The target is a steroid delta-isomerase from Mycobacteriales, or possibly one domain of it. The site on it combines an acidic helix bearing nonpolar side chains, a neighboring patch of strands and loops, and a stretch near the C-terminus.

Target sequence: MTVEQGTLSEKINATVDAYVEYLTSGTAEQIADLYATDATVEDPIGADLRTTREELIEFYSIITGMDERSATLKWRKVAGDTAVFEFTLVTGTSGMKFEITPIDIMVFDADGKVTSMRAVWEQSDLKQL

Starting design, a 66-residue minibinder: SLRERVEELIRRLEDNGLEPVAAFFRALVEKILENGREKGDSPERVERRIRIVMAWFEHIADQAEQ

Folding the sequences together gives this model.
Amino acid sequence: MTVEQGTLSEKINATVDAYVEYLTSGTAEQIADLYATDATVEDPIGADLRTTREELIEFYSIITGMDERSATLKWRKVAGDTAVFEFTLVTGTSGMKFEITPIDIMVFDADGKVTSMRAVWEQSDLKQL
Amino acid sequence: SLRERVEELIRRLEDNGLEPVAAFFRALVEKILENGREKGDSPERVERRIRIVMAWFEHIADQAEQ
Repeated sequence: MTVEQGTLSEKINATVDAYVEYLTSGTAEQIADLYATDATVEDPIGADLRTTREELIEFYSIITGMDERSATLKWRKVAGDTAVFEFTLVTGTSGMKFEITPIDIMVFDADGKVTSMRAVWEQSDLKQL
Repeated sequence: SLRERVEELIRRLEDNGLEPVAAFFRALVEKILENGREKGDSPERVERRIRIVMAWFEHIADQAEQ
């Protein structure tokens, strides 16, 4: 039996939930799988776009390879094909921990895959814990 | 060399008053190196990951200098 097809809003909410969960306990490959083939990632705002699965895996491997990581969703808004959400990411290595609370803007295709991600944060948002 | 570029970026961050950020950048590079040794990653893959982190912190340094 095939999985019931949800509304686009349901698919988007599921993808946002998975993204935050995978930042805590998933693999870089699982995170990359949430993206459509031609998706673009701008993280942070103003950085060069990442546009290939290999680039996404290498990028997210930095986070998933940390000694400690935890992502917690704070809020989300979903409208049409777009989600805007804020989450807290704590990462730690070598006894140091940093916290950042970015706001991500994600656009989705009809299958609930991310086609565009722009992470709004800058250096003043970094906090050493 | 890549090591020289990493050290130069650390000095840039420190010169901008971002000493804790510079310390975190160094720790990330060291973790990439450690993970690469443990997993047998190629030198090319290790270098690629370090360059991603460098680009990220170069962007942070650029913002601080504006």

At the start, the binder's second helix lies against target Met66, Met96 and Phe98, while its third runs from target Glu54 and Glu58 past Ile62 to Trp121. All structures and outcomes here come from computation, and none has been measured in an experiment. Each round makes one or more swaps in the best design so far and is judged against that design.

## Round 1: position 16

Q: What does N16V do in the binder's first helix?

A: It is predicted to strengthen binding and is carried forward. Neither Asn16 nor Val16 keeps steady contact with the target, but binder Val21 gains contact with target Phe98, and binder Phe24 with target Thr93. The benefit may be indirect, through the seating of the second helix.

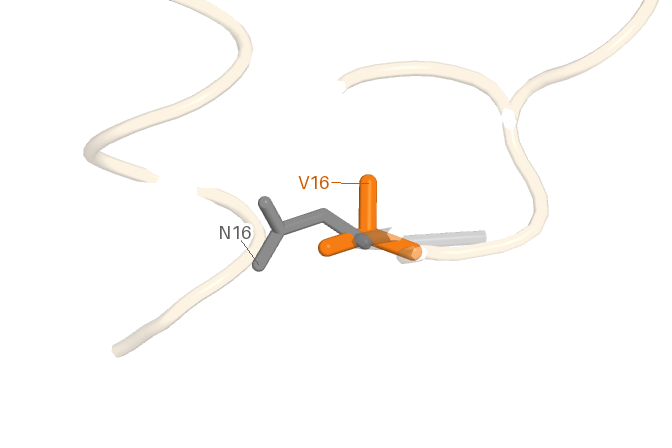
N16V, with no target residue near enough to draw; close-ups show old side chains in gray, new ones in orange and target residues in blue. Only one of the repeated predictions is pictured each time, with dashes for its possible hydrogen bonds; the discussion ignores those that don't recur across predictions.

## Round 2: positions 18 and 59

Q: How does L18V+H59V fare?

A: The pair ranks lower and is dropped. In a binder loop, Val18 only grazes target Gln123, where leucine rested against it. Binder Val59 still meets target Pro44 but cannot make histidine's hydrogen bond to the target's Ile45 backbone. Some second-helix packing also disappears, and either swap could be responsible.

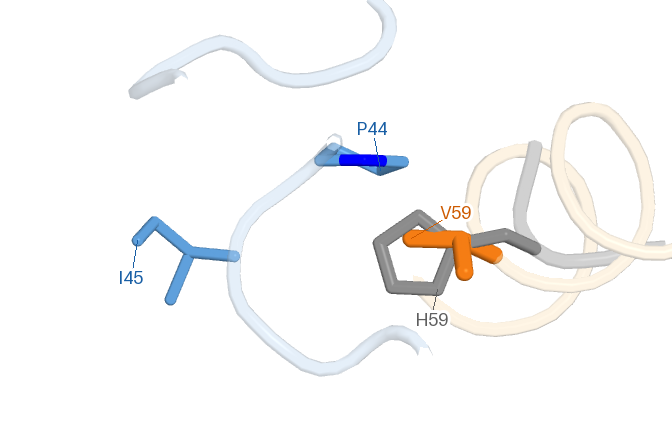
H59V beside target Pro44 and Ile45.

## Round 3: position 21

Q: What follows from V21D in the second helix?

A: It is predicted to weaken binding, so valine stays. Binder Val21 lies against target Phe98, whereas Asp21 merely brushes target Gln123 and Leu126. Binder Phe24 also loses target Thr93. A carboxylate probably suits this nonpolar spot poorly, since it is costly to strip of water.

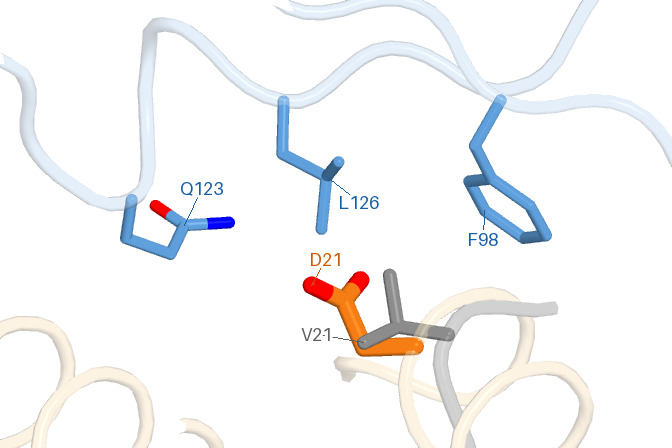
V21D with target Phe98, Gln123 and Leu126.

## Round 4: position 28

Q: What is the effect of L28P, further along that helix?

A: The calculation strongly disfavors it, and it is discarded. Binder Leu28 sits against target Met66 and Thr93, but with proline the binder cannot be placed reliably. Proline lacks the backbone hydrogen that a helix needs, so it may distort this whole binding face.

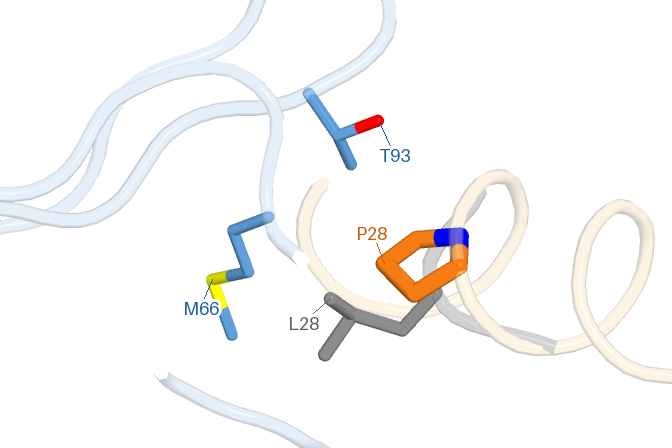
L28P laid onto the earlier design's pose, near target Met66 and Thr93.

## Round 5: position 59

Q: How does H59F compare in the third helix?

A: It is predicted to be neutral and is not kept. The binder's new phenylalanine gives up the hydrogen bond to the target's Ile45 backbone but contacts target Gly46 and Ala47 as well as Pro44. Broader packing on this loop plausibly offsets the lost bond.

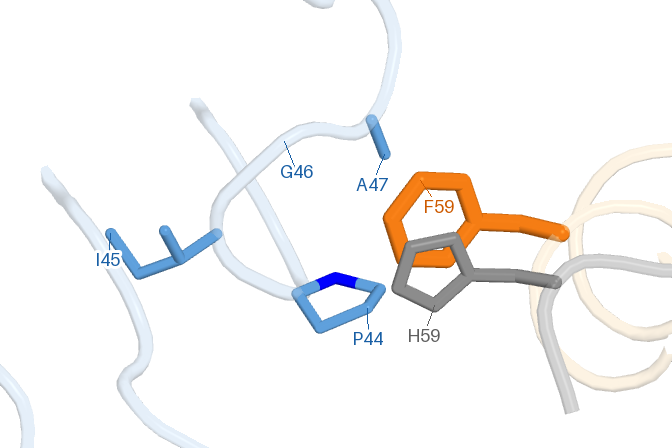
H59F with target Pro44, Ile45, Gly46 and Ala47.

## Round 6: position 49

Q: What happens with R49A?

A: The design ranks about the same, and arginine stays. Binder Arg49 lies along target Glu58 and forms a salt bridge with it, while Ala49 hardly reaches target Ile62. Binder Arg45 loses its bridge to Glu58 too, and binder Ile32 replaces binder Ile52 against Ile62. These bridges seem to offer little net benefit, perhaps because water competes for the charges.

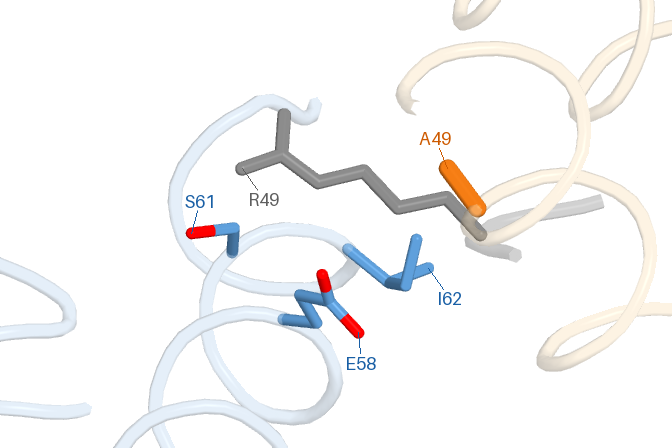
R49A beside target Glu58, Ser61 and Ile62.

## Round 7: position 48

Q: And R48M, one residue earlier?

A: Predicted binding is essentially unchanged, so the swap is left behind. Binder Arg48's salt bridge with target Glu54 gives way to methionine packing against target Glu54, Glu55 and Glu58, and binder Arg49 gains target Ser61. Nonpolar contact apparently can stand in for this charge pair.

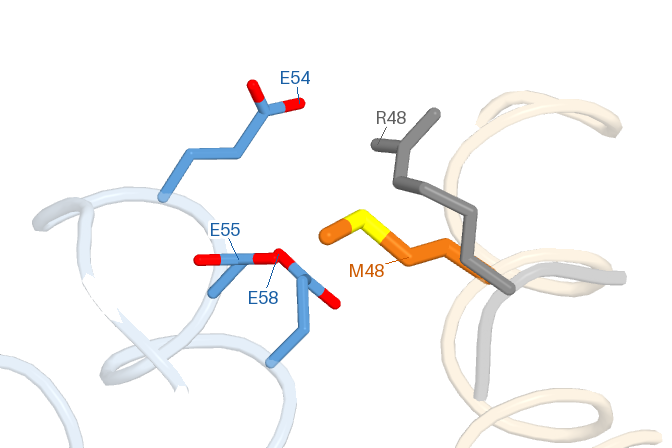
R48M with target Glu54, Glu55 and Glu58.

## Round 8: positions 45 and 49

Q: Where does R45V+R49D rank?

A: It ranks far lower and is dropped. Both binder arginines form salt bridges with target Glu58, and the variant has no dependable placement. Since round 6 loses both bridges without penalty, repulsion between binder Asp49 and the acidic target helix is a plausible cause, although Val45 may contribute.

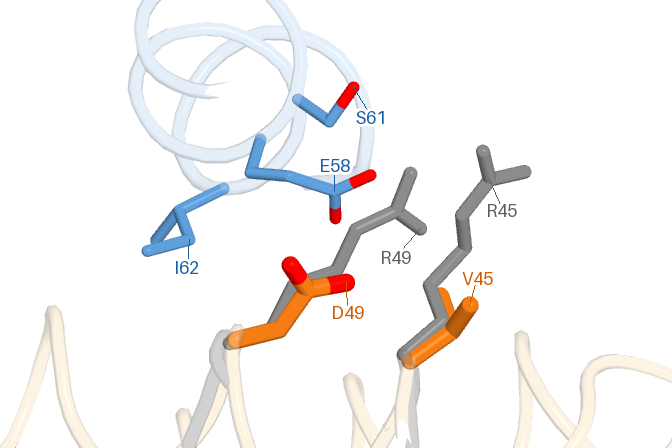
R45V+R49D laid onto the earlier design's pose, near target Glu58, Ser61 and Ile62.

## Round 9: positions 24 and 56

Q: What comes of changing two aromatic residues with F24V+W56F?

A: The variant is predicted to bind much worse, and both originals stay. Binder Phe24 spans target Thr93, Met96 and Phe98, while Val24 reaches only Phe98. Binder Phe56 retains tryptophan's contact with target Trp121 and adds target Asp43, Pro44 and Phe59, but binder Val21, Ala23 and Gln63 lose packing. Touching more residues at one position evidently guarantees nothing, though neither swap is tested alone.

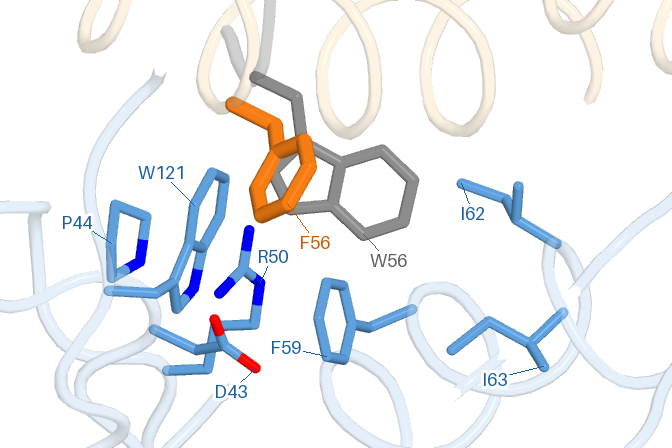
W56F among target residues including Asp43, Pro44, Phe59 and Trp121.

## Round 10: position 60

Q: Does I60L change the ranking?

A: It ranks about level and is not adopted. Binder Ile60 contacts target Trp121, Gln123 and Leu126, and leucine keeps all but Leu126. That contact appears dispensable when an aliphatic side chain still covers the others.

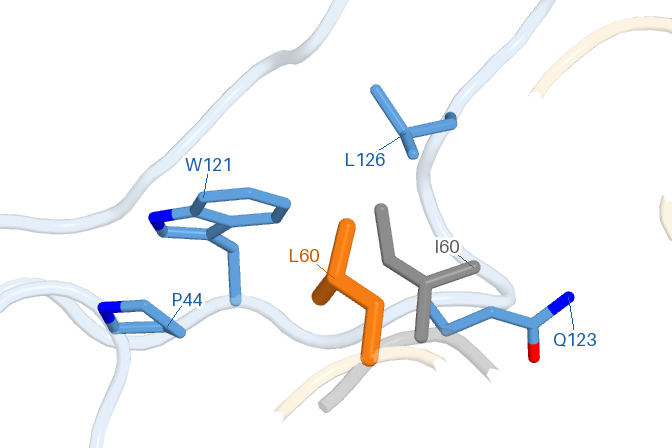
I60L with target Pro44, Trp121, Gln123 and Leu126.

## Round 11: positions 27 and 35

Q: How does the calculation treat A27F+N35Y?

A: The pair is strongly disfavored and set aside. Binder Ala27 lightly touches target Thr93, Ser94 and Met96, and binder Asn35 hydrogen-bonds to the target's Gly65 backbone. With both rings added, no trustworthy bound arrangement emerges. Crowding is a reasonable guess, but it cannot be assigned to either position.

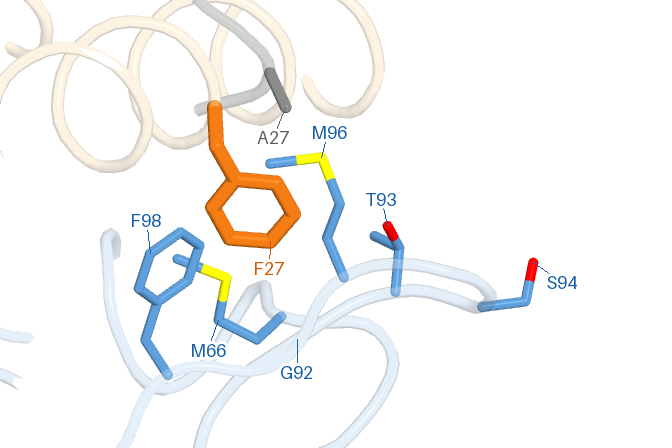
A27F near target residues including Thr93, Ser94 and Met96.

## Round 12: positions 24 and 28

Q: What does F24Q+L28M do?

A: It is predicted to be highly deleterious and is discarded. Binder Phe24 and Leu28 together cover target Met66, Thr93, Met96 and Phe98, whereas the variant's position on the target is uncertain. Polar glutamine is probably a poor substitute for a ring on this patch. That fits round 9, though both rounds include another swap.

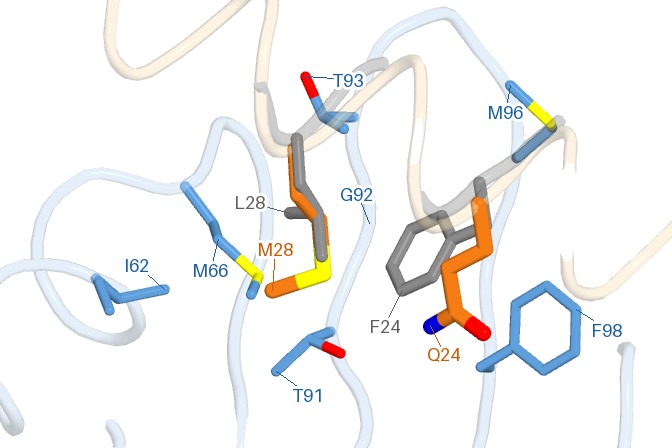
F24Q+L28M laid onto the earlier design's pose, with target residues including Met66, Thr93, Met96 and Phe98.

## Round 13: positions 20 and 49

Q: What is the outcome of P20A+R49M?

A: It is predicted to strengthen binding greatly, and both swaps are carried forward. Binder Ala20, like proline, only skims target Phe98 and Gln128. Binder Met49 gives up the salt bridge but lies across target Glu58, Ser61 and Ile62. Binder His59 now rests on target Trp121 and hydrogen-bonds to its backbone instead of that of target Ile45. Methionine's long nonpolar chain may fit the target helix better, although an effect of Ala20 on the binder's own helix cannot be excluded.

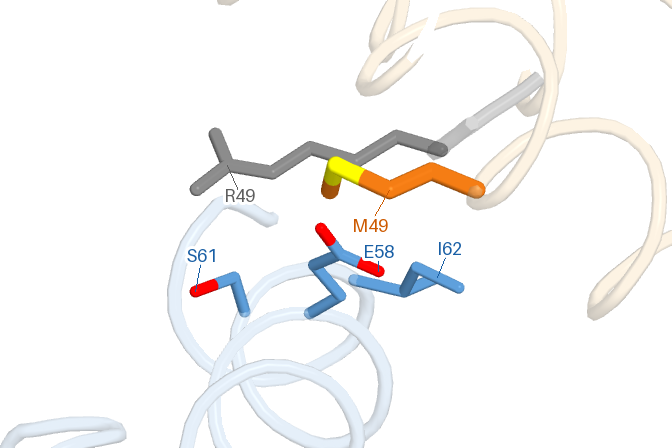
R49M beside target Glu58, Ser61 and Ile62.

## Round 14: positions 27 and 31

Q: How does A27M+K31A fare?

A: It ranks much lower and is dropped. Where binder Ala27 makes only glancing contact, Met27 presses against target Met66, Thr91, Gly92, Thr93, Met96 and Phe98. Binder Ala31 touches Met66 but lacks lysine's salt bridge to target Asp67. The binder shifts, bringing its Glu34 near the like-charged Asp67. Added bulk may displace the helix into a less suitable position.

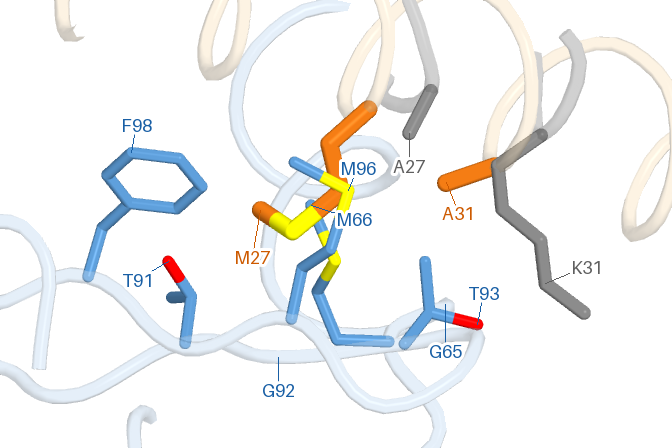
A27M+K31A with target residues including Met66, Thr93, Met96 and Phe98.

## Round 15: positions 31 and 60

Q: What about K31A+I60V?

A: This pair is predicted to be neutral and is not kept. Binder Ala31 loses the bridge to target Asp67, and binder Val60 holds target Trp121 and Gln123 but not Leu126. Binder Asn35's hydrogen bond also disappears. Because K31A is tolerated here, Met27 is the likelier source of the penalty in round 14.

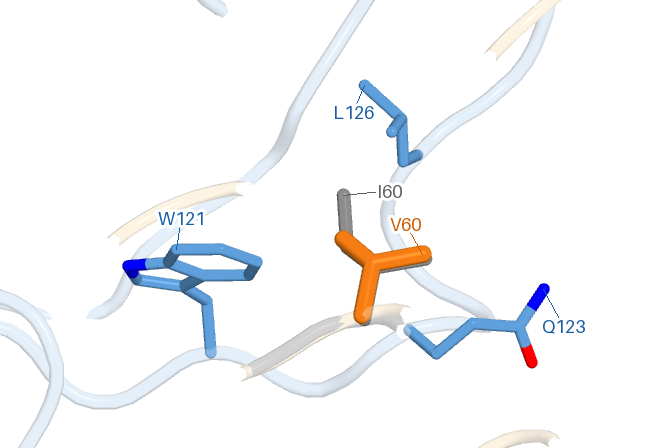
I60V with target Trp121, Gln123 and Leu126.

## Round 16: positions 45 and 59

Q: What results from R45M+H59F?

A: The ranking hardly moves, and neither swap is adopted. Binder Met45 stays against target Glu58 without arginine's salt bridge. Binder Phe59 stays against target Pro44 and Trp121 without histidine's hydrogen bond. Retained packing may be enough at both positions.

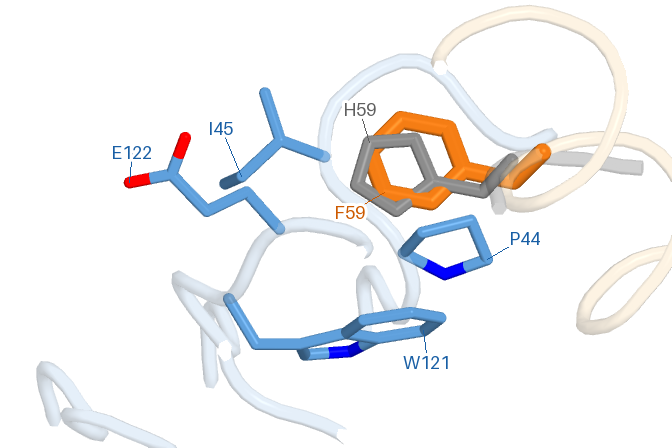
H59F near target Pro44, Ile45, Trp121 and Glu122.

## Round 17: position 52

Q: What does removing one carbon with I52V do?

A: It is predicted to weaken binding sharply, so isoleucine stays. Binder Ile52 contacts target Arg50, Glu58, Phe59 and Ile62, while valine reaches only Phe59 and Ile62. Contacts also rearrange along both binding helices. This single swap suggests that isoleucine's full length helps seat the binder against the target helix.

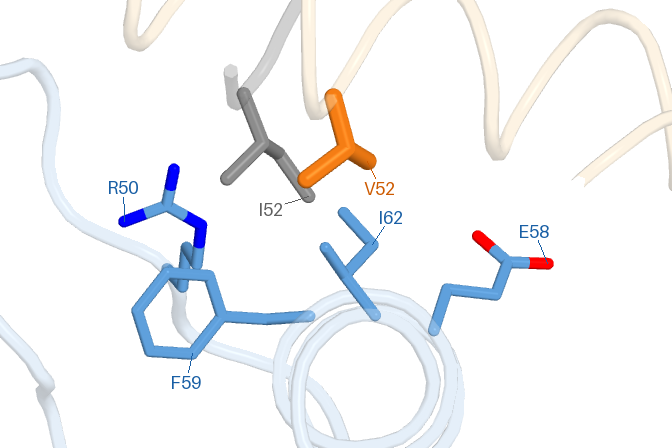
I52V among target Arg50, Glu58, Phe59 and Ile62.

## Round 18: positions 45 and 49

Q: How does R45K+M49V compare?

A: The calculation heavily disfavors it, and it is discarded. Binder Lys45 keeps arginine's charge but not its hold on target Glu58. Binder Val49 contacts target Glu58 and Ile62 but misses Ser61, and binder Trp56 loses target Phe59 and Ile62. Short, branched valine may support this helix less well than methionine, though lysine's share is unknown.

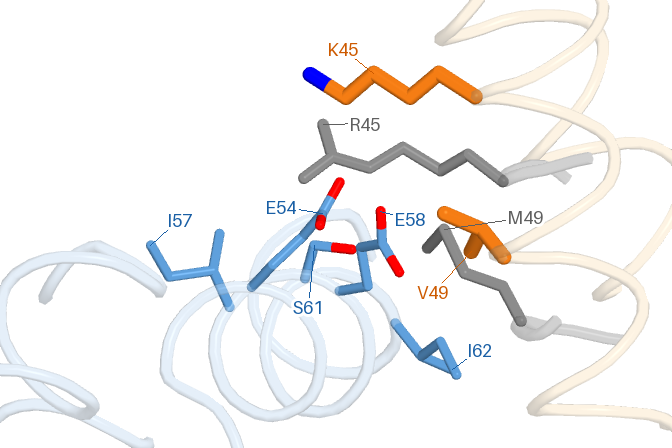
R45K+M49V with target residues including Glu58, Ser61 and Ile62.

## Round 19: positions 28 and 59

Q: What happens with L28V+H59F?

A: The variant is predicted to bind better, and both swaps are kept. Binder Val28 meets target Met66 as leucine does, and binder Phe59 retains target Pro44 and Trp121 without the hydrogen bond. Binder Trp56 gains target Asp43, while binder Ile60 loses target Leu126. These contacts do not clearly explain the gain. The neutral rounds containing H59F point toward Val28 or the combination, but L28V is never tried alone.

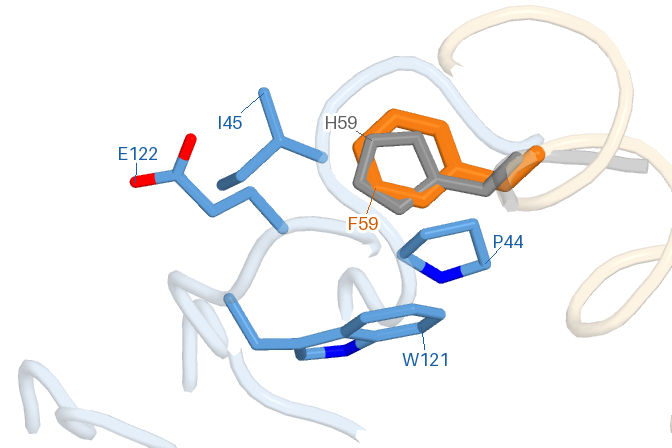
H59F beside target Pro44, Ile45, Trp121 and Glu122.

## What this target wants

The best design overall carries N16V+P20A+L28V+R49M+H59F. It ranks far higher than the start, and its interface is predicted with confidence.

Final sequence: SLRERVEELIRRLEDVGLEAVAAFFRAVVEKILENGREKGDSPERVERMIRIVMAWFEFIADQAEQ

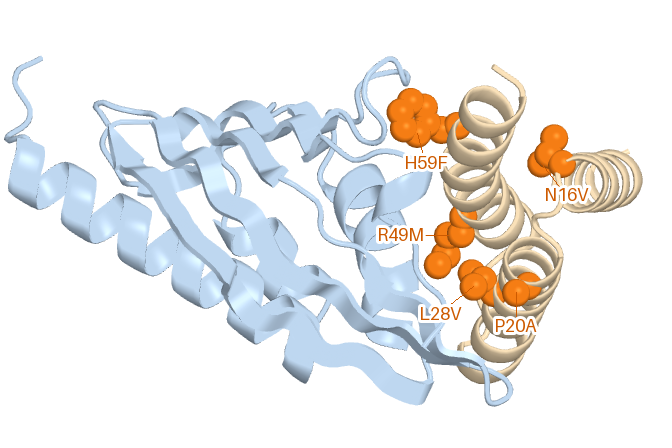
The final complex, with the target pale blue, the binder pale orange and side chains that differ from the start as orange spheres.

The predictions favor nonpolar side chains of well-matched size on two binder helices. On the third helix, they favor Ile52 against target Phe59 and Ile62, with a long, uncharged Met49 across target Glu58, Ser61 and Ile62. Around target Trp121, they support keeping binder Trp56, a ring at position 59 and an aliphatic residue at 60.

On the second helix, they favor nonpolar Val21 and aromatic Phe24 against target Phe98, a small residue at 27, and valine or leucine at 28 against target Met66. Binder Val16 is also favored, despite making no steady target contact. Several individual salt bridges and hydrogen bonds appear replaceable.

The predictions argue most directly against aspartate at binder position 21, proline at 28 and shortening Ile52. With less certainty, because the swaps come in pairs, they also discourage bulk at 27, a small or polar residue at 24, and aspartate or valine at 49, facing the target's acidic helix.